Q: What surface does this nanobody cover on its target, the ferric uptake regulation protein from Pseudomonadota?

Target: MPGVMAKKPTKRRSAADQDKIIVEALRGVGRPLSAYELIEEVRGKGVSAPPTVYRALQRLIEDGLAHRLESLNAFVACDHPHHHGKAVFAICDACGSVKEFDNPAAVKSLQAWAGKNDFSVRSMTMEIRGRCGDCTASHE

Starting binder: QLQLVESGGGLVQAGGSMRLSCAASGSSVGADAGWHRQAPGKQRELVAAITAIRTLYDDSVKGRFTISRDNTKNTVYLQMNSLKVEDTAVYYCARMEYDDGFEYYWGQGTQVTVSS

Computed backbone of the complex, before any changes:
């Protein structure tokens, strides 16, 4: 096709649309996704370039709509946006399942330490890793 | 900073095999690594990735390519079997660092040419 870009613009998705596609992919899969897995999941949905996916992830994390699981280098949609940066994640090493939960006592304890030491807390990341009950029962 | 060096590319006949290597030097903070390729006139595309939890492959290479890593050498490999002419491309190794943002590190690229 001669002159593929014959001055007709291709409609591009806005950043908000990109963010929506990314967060819906995280929710729809129902398990943590690495950046590479997420790129594959959204392939053909108008978010084709890896830098575009990473910029959307960065915005979602900054907005509290997604969370990075540090121990897996993977991402989940945040089910509780109002808990911004204070949830605990229990991660099964065998099956990859993740449970998000609150632990106000742990948060309070860490904040008390920070107060005594004049440390200004900007964020907290709490992850525990092990085997879930289903995998322990199945030896998997 | 993290530096990536690809090796192992070159010319191979269709049906042949080739192994690419990507050694990382300097500090390394990410578990995620991948191989991308760019054919002439096309956009760079993800070929394969290896994460802490799984591997994944583009449909066009499933069953023919295998990504692996040796953490003691901080090296990621791409074993390419049953090569086809359409696999001809510059192959780039990538690693991700997740410190205070998303940092992509790319190698310089290695040419893979598959002749019929």
């Amino acid at each position: 096709m001669p002159g593929v870009m014959a001055k007709k613009p291709t409609k591009r998705r806005s950043a908000a649309d990109q963010d929506k596609i990314i967060v819906e992919a995280l929710r729809g899969v129902g398990r943590p996704l690495s950046a590479y897995e997420l790129i594959e999941e959204v392939r053909g949905k108008g978010v084709s370039a890896p830098p575009t996916v990473y910029r959307a992830l960065q915005r979602l994390i900054e907005d509290g709509l997604a969370h990075r699981l540090e121990s897996l280098n993977a991402f989940v949609a945040c089910d509780h946006p109002h808990h911004h940066g204070k949830a605990v994640f229990a991660i099964c090493d065998a099956c990859g399942s993740v449970k998000e939960f609150d632990n106000p006592a742990a948060v309070k304890s860490l904040q008390a330490w920070a107060g005594k030491n004049d440390f200004s807390v900007r964020s907290m990341t709490m992850e525990i890793r092990g085997r879930c009950g289903d995998c322990t029962a199945s030896h998997e | 900073q993290l530096q990536l060096v690809e090796s192992g590319g070159g010319l191979v006949q269709a049906g042949g095999s080739m192994r690419l290597s990507c050694a990382a030097s300097g500090s390394s903070v990410g578990a995620d690594a991948g191989w991308h390729r760019q054919a002439p006139g096309k956009q760079r595309e993800l070929v394969a990735a290896i994460t802490a939890i799984r591997t994944l492959y583009d449909d066009s290479v499933k069953g023919r390519f295998t990504i692996s890593r040796d953490n003691t050498k901080n090296t990621v490999y791409l074993q390419m079997n049953s090569l086809k002419v359409e696999d001809t491309a510059v192959y780039y190794c990538a690693r991700m660092e997740y410190d205070d943002g998303f940092e992509y590190y790319w190698g310089q690229g290695t040419q893979v040419t598959v002749s019929s």

A: It covers a patch of helices, with neighbouring strands and loops, that mixes hydrophobic and charged side chains. Every structure and binding outcome here is predicted, not measured.

Q: Should p.Asp32Asn + p.Leu56Asn + p.Ala94Ile in the binder count as a gain-of-binding candidate?

A: No, it loses predicted binding heavily. At the start, Asp32 in CDR1 rests against target Tyr36, Leu56 in CDR2 meets target Tyr36 and Glu37, and Ala94 in CDR3 grazes that same tyrosine. The candidate cannot be placed reliably, and no single mutation can take the blame.

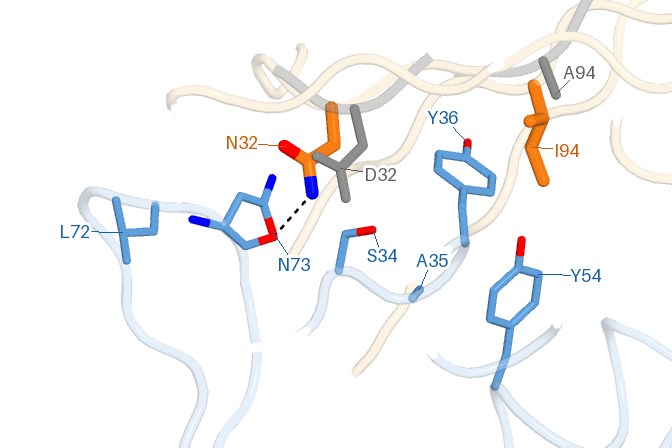
Mutations p.Asp32Asn + p.Ala94Ile near target Ala35 and Tyr36, with old side chains gray, new ones orange and target residues blue. Each close-up shows one of several predicted models, with close polar atoms joined by dashes; the text goes by what most predictions agree on, which may be fewer bonds.

Q: What happens to affinity with p.Tyr98Trp?

A: Predicted affinity holds steady, so the starting design stays. In CDR3, Tyr98 lies against target Arg68, Asn73 and Phe75, with a backbone hydrogen bond to the arginine. Tryptophan trades that bond and the asparagine contact for target Ile61, suggesting that either aromatic ring can serve.

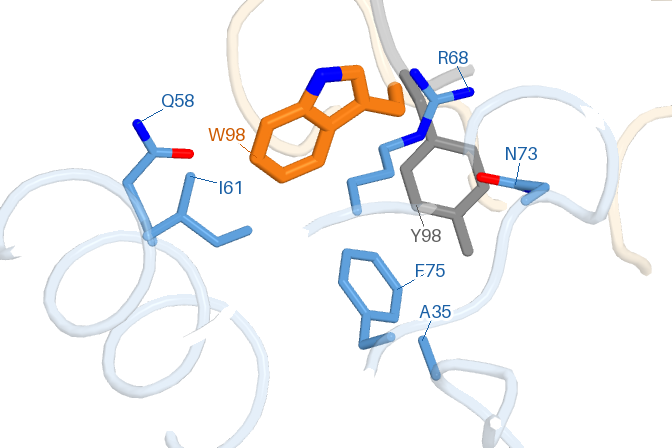
Mutation p.Tyr98Trp beside target Ile61, Arg68 and Phe75.

Q: Is binding better after p.Asp32Thr, or not?

A: It is predicted to be far worse. Asp32 sits against target Tyr36, whereas threonine leaves no dependable pose. The aspartate's charge or unbranched attachment to the backbone may matter.

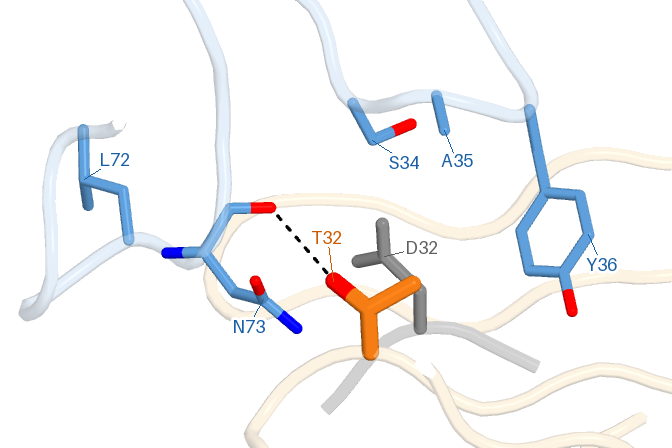
Mutation p.Asp32Thr near target Ser34, Ala35 and Tyr36.

Q: Is p.Met96Leu a gain-of-binding mutation?

A: Yes, it gains predicted binding and is carried forward. This CDR3 position goes from touching target Ala35 and Tyr54 to touching target Ala35, Tyr36 and Ile39. The pose shifts, and binder His36 gains a hydrogen bond to target Tyr36. Compact, branched leucine may seat better on this hydrophobic helix face.

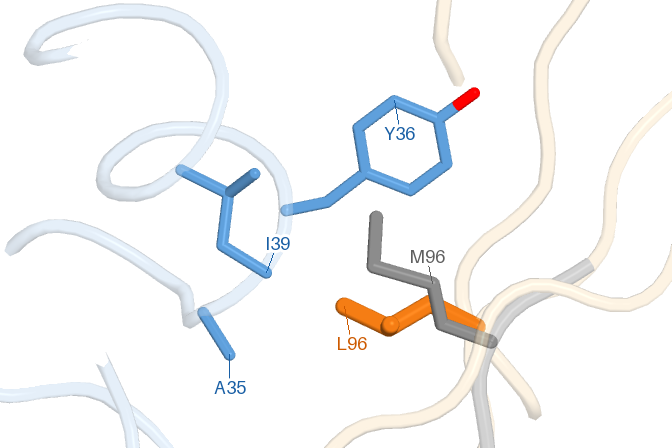
Mutation p.Met96Leu by target Ala35, Tyr36 and Ile39, with the old binder overlaid on the new pose.

Q: What does p.Asp100Asn do to affinity?

A: Computed affinity stays about level, and the mutation is not kept. Neither residue has a stable target contact from this CDR3 position, which may be why removing the charge matters little, although nearby contacts rearrange.

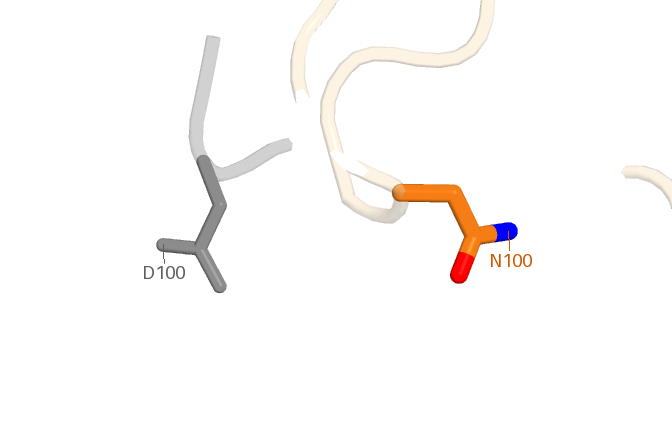
Mutation p.Asp100Asn, with the old binder overlaid on the new pose and no target residue close enough to draw.

Q: Is binding better after p.Ala33Met?

A: Better, yes, in the prediction, and this becomes the best design so far. Both side chains in CDR1 only brush target Tyr36, so the benefit may be indirect: binder Asp99 gains a salt bridge to target Arg68, and binder Leu56 regains contact with target Tyr36.

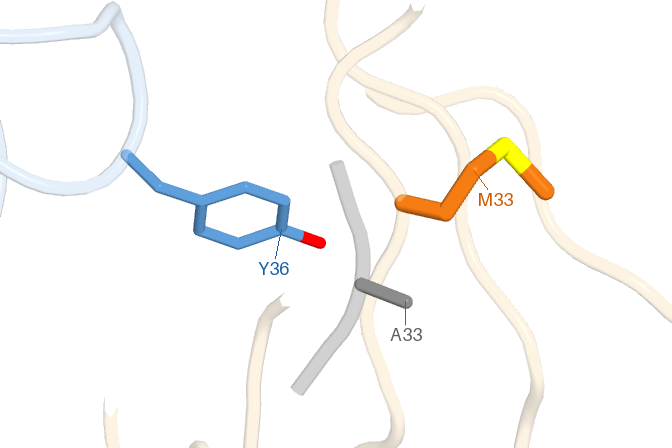
Mutation p.Ala33Met near target Tyr36.

Q: Does p.Asp32Tyr qualify as a gain of binding?

A: No, predicted binding drops sharply. Asp32 now hydrogen-bonds to the backbone of target Ala35 as well as touching target Tyr36. With tyrosine, no trustworthy pose emerges; a bulky ring probably cannot reproduce that close polar fit.

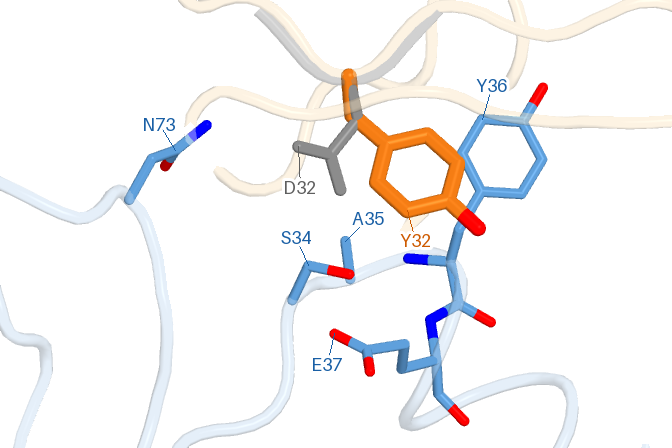
Mutation p.Asp32Tyr with target Ala35, Tyr36 and Asn73.

Q: How does affinity respond to p.Phe102Tyr?

A: Modelled affinity falls. Phe102 in CDR3 nestles among target Ala35, Ile39, Pro50, Val53, Tyr54, Leu57 and Phe75. Tyrosine keeps all but the last, and its hydroxyl may be costly to bury in such nonpolar surroundings.

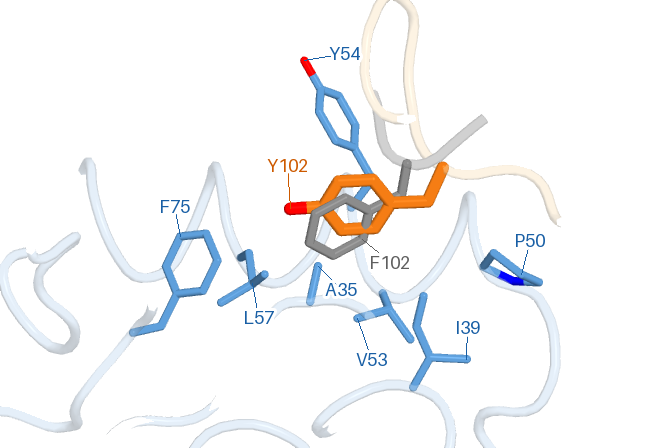
Mutation p.Phe102Tyr among target Val53, Tyr54, Leu57 and Phe75.

Q: Is binding better after p.Ala52Trp + p.Phe102Met + p.Glu103Val, or not?

A: Predicted binding is better, and all three are carried forward. In CDR2, Ala52 hardly reaches target Leu72, while tryptophan spreads over target Ser71, Leu72 and Asn73. Flexible Met102 stays in the hydrophobic pocket, though it no longer reaches target Leu57 or Phe75. In CDR3, Glu103 skims target Pro51, and valine makes no lasting contact. This candidate alone cannot apportion the credit.

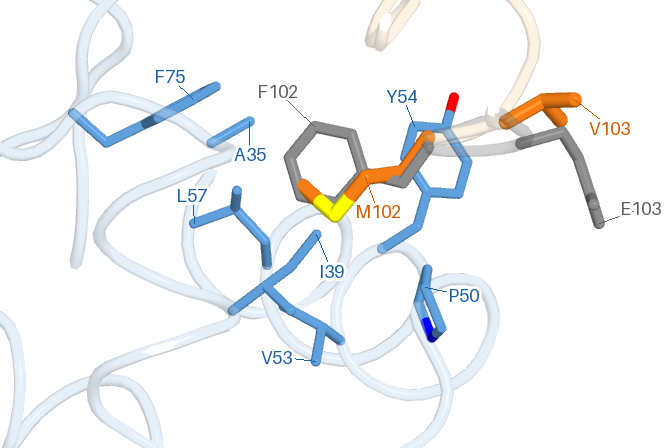
Mutations p.Phe102Met + p.Glu103Val near target Ile39, Pro50 and Tyr54.

Q: Should p.Tyr98Asp be considered a gain-of-binding mutation?

A: No, the predicted loss is large. Tyr98 now lies against target Tyr54, Leu57, Arg68 and Phe75 and hydrogen-bonds to target Gln58. Aspartate instead touches target Ala35 and forms a salt bridge with target Arg68, apparently poor compensation for the ring's broad packing.

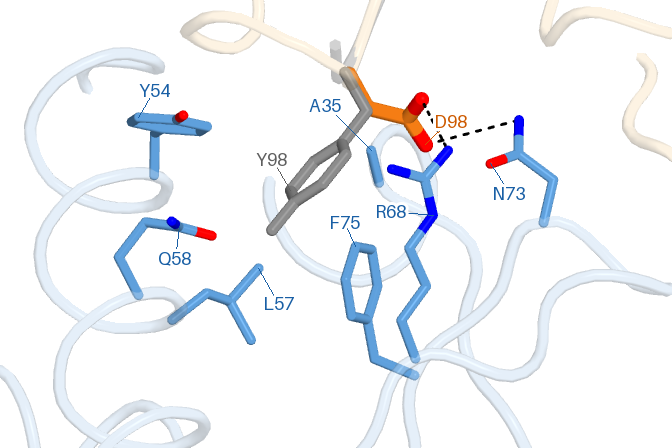
Mutation p.Tyr98Asp among target Gln58, Arg68 and Phe75.

Q: What happens to affinity when p.Gly101Tyr is introduced?

A: Predicted affinity falls steeply. Gly101 in CDR3 makes only glancing contact with target Pro51 and Tyr54, yet the tyrosine candidate has no reliable placement. The loop may need glycine's small size or backbone freedom.

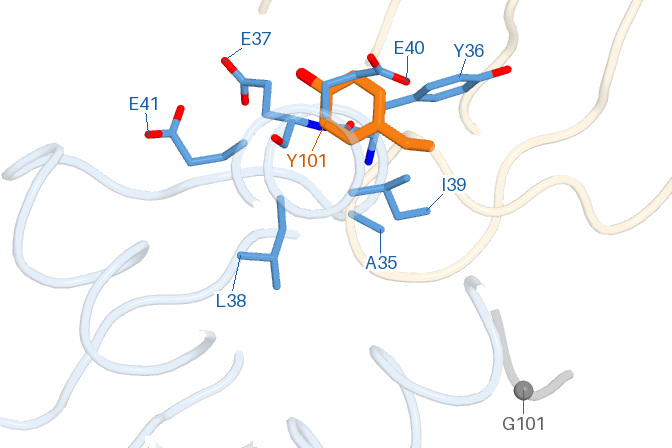
Mutation p.Gly101Tyr with target Tyr36, Ile39 and Glu40.

Q: Does binding improve with p.Arg54Tyr?

A: No, it is predicted to be worse. Arg54 in CDR2 forms a salt bridge with target Glu37, hydrogen-bonds to the backbone of target Pro32, and leans on target Arg31 despite their like charges. Tyrosine merely rests against the proline, so the lost polar interactions are a likely cause.

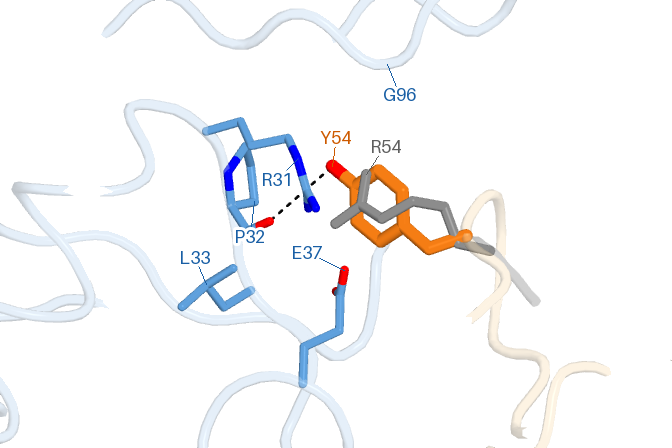
Mutation p.Arg54Tyr beside target Arg31, Pro32 and Glu37.

Q: Is p.Gly101Ser a gain-of-binding mutation?

A: No, it loses a great deal of computed binding. Serine has no steady target contact in place of glycine's faint ones. Meanwhile, binder Tyr98 leaves target Tyr54, and binder Asp99 loses its salt bridge to target Arg68. With small and large replacements both costly, the loop probably depends on a backbone shape that favors glycine.

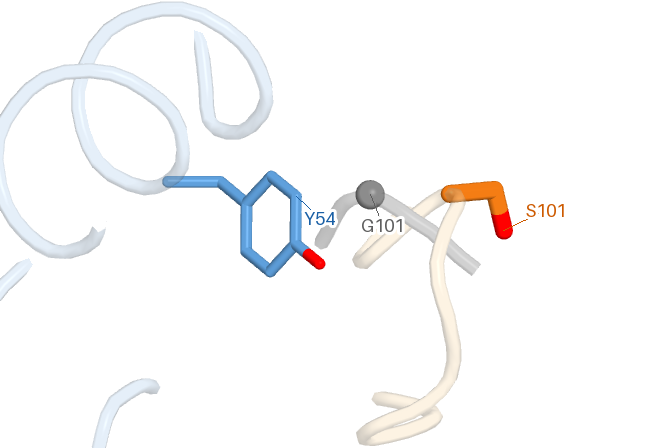
Mutation p.Gly101Ser near target Tyr54.

Q: Where does affinity go with p.Met33Tyr + p.Leu56Arg + p.Gly101Phe?

A: It is predicted to fall a long way. Beforehand, Met33 grazes target Tyr36, Leu56 meets target Glu37, and Gly101 skims target Pro51 and Tyr54; afterwards, the pose is too uncertain to read. Losing the glycine could suffice, but the effects cannot be separated.

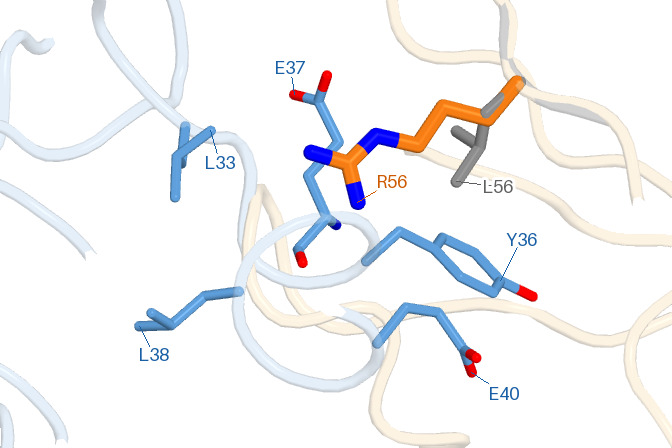
Mutation p.Leu56Arg with target Tyr36, Glu37 and Glu40.

Q: Is binding better after p.Trp52Ala, or not?

A: Not better; it is about unchanged in the prediction, and tryptophan stays. Alanine gives up the packing across target Ser71, Leu72 and Asn73 for a faint touch on the leucine. Those contacts seem dispensable, which points to p.Phe102Met, p.Glu103Val or both as the source of the earlier gain.

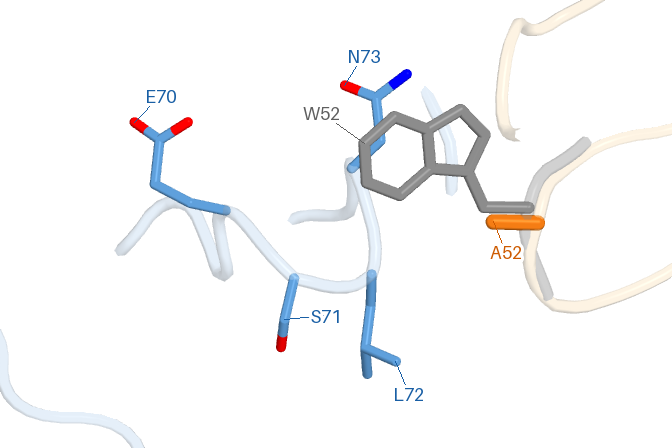
Mutation p.Trp52Ala beside target Ser71, Leu72 and Asn73.

Q: Does p.Arg54Leu bring a gain of binding?

A: No, it brings a large predicted loss. Leucine touches target Arg31 and Glu37 but cannot make arginine's salt bridge or its hydrogen bond to the target backbone. Neighbouring binder residues Trp52 and Ile53 also lose contacts. As with tyrosine, packing alone seems insufficient here.

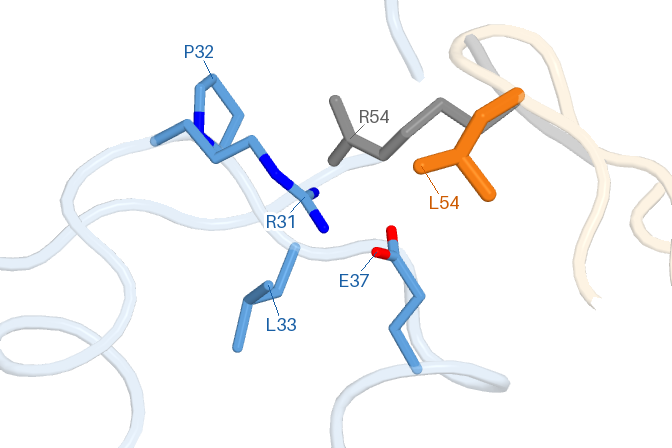
Mutation p.Arg54Leu beside target Arg31, Pro32 and Glu37.

Q: Which candidate ranks highest overall?

A: The one carrying p.Ala33Met + p.Ala52Trp + p.Met96Leu + p.Phe102Met + p.Glu103Val. It is predicted to bind far better than the start, with a confidently modelled interface.

Its sequence: QLQLVESGGGLVQAGGSMRLSCAASGSSVGADMGWHRQAPGKQRELVAAITWIRTLYDDSVKGRFTISRDNTKNTVYLQMNSLKVEDTAVYYCARLEYDDGMVYYWGQGTQVTVSS

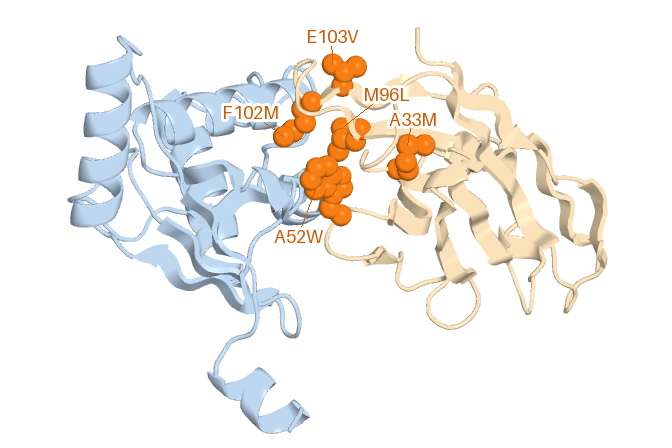
The whole final complex, with the target pale blue, the binder pale orange and side chains that differ from the start as orange spheres.

Q: What does this target want from a binder?

A: The predictions favor nonpolar CDR3 side chains against the target's helices: Leu96 on target Ala35, Tyr36 and Ile39, and Met102 in the pocket lined by target Pro50, Val53 and Tyr54. They also favor an aromatic ring at binder position 98, against target Arg68 and Phe75. Around this core, they prefer binder Asp32 beside target Tyr36 and binder Arg54 paired with target Glu37. Binder Met33 and Gly101 seem to help indirectly, while positions 52 and 100 tolerate the alternatives tried.

They argue against replacing the binder's Asp32 or Gly101, swapping its Arg54 for an uncharged side chain, trading the ring at 98 for a charge, or putting tyrosine at 102.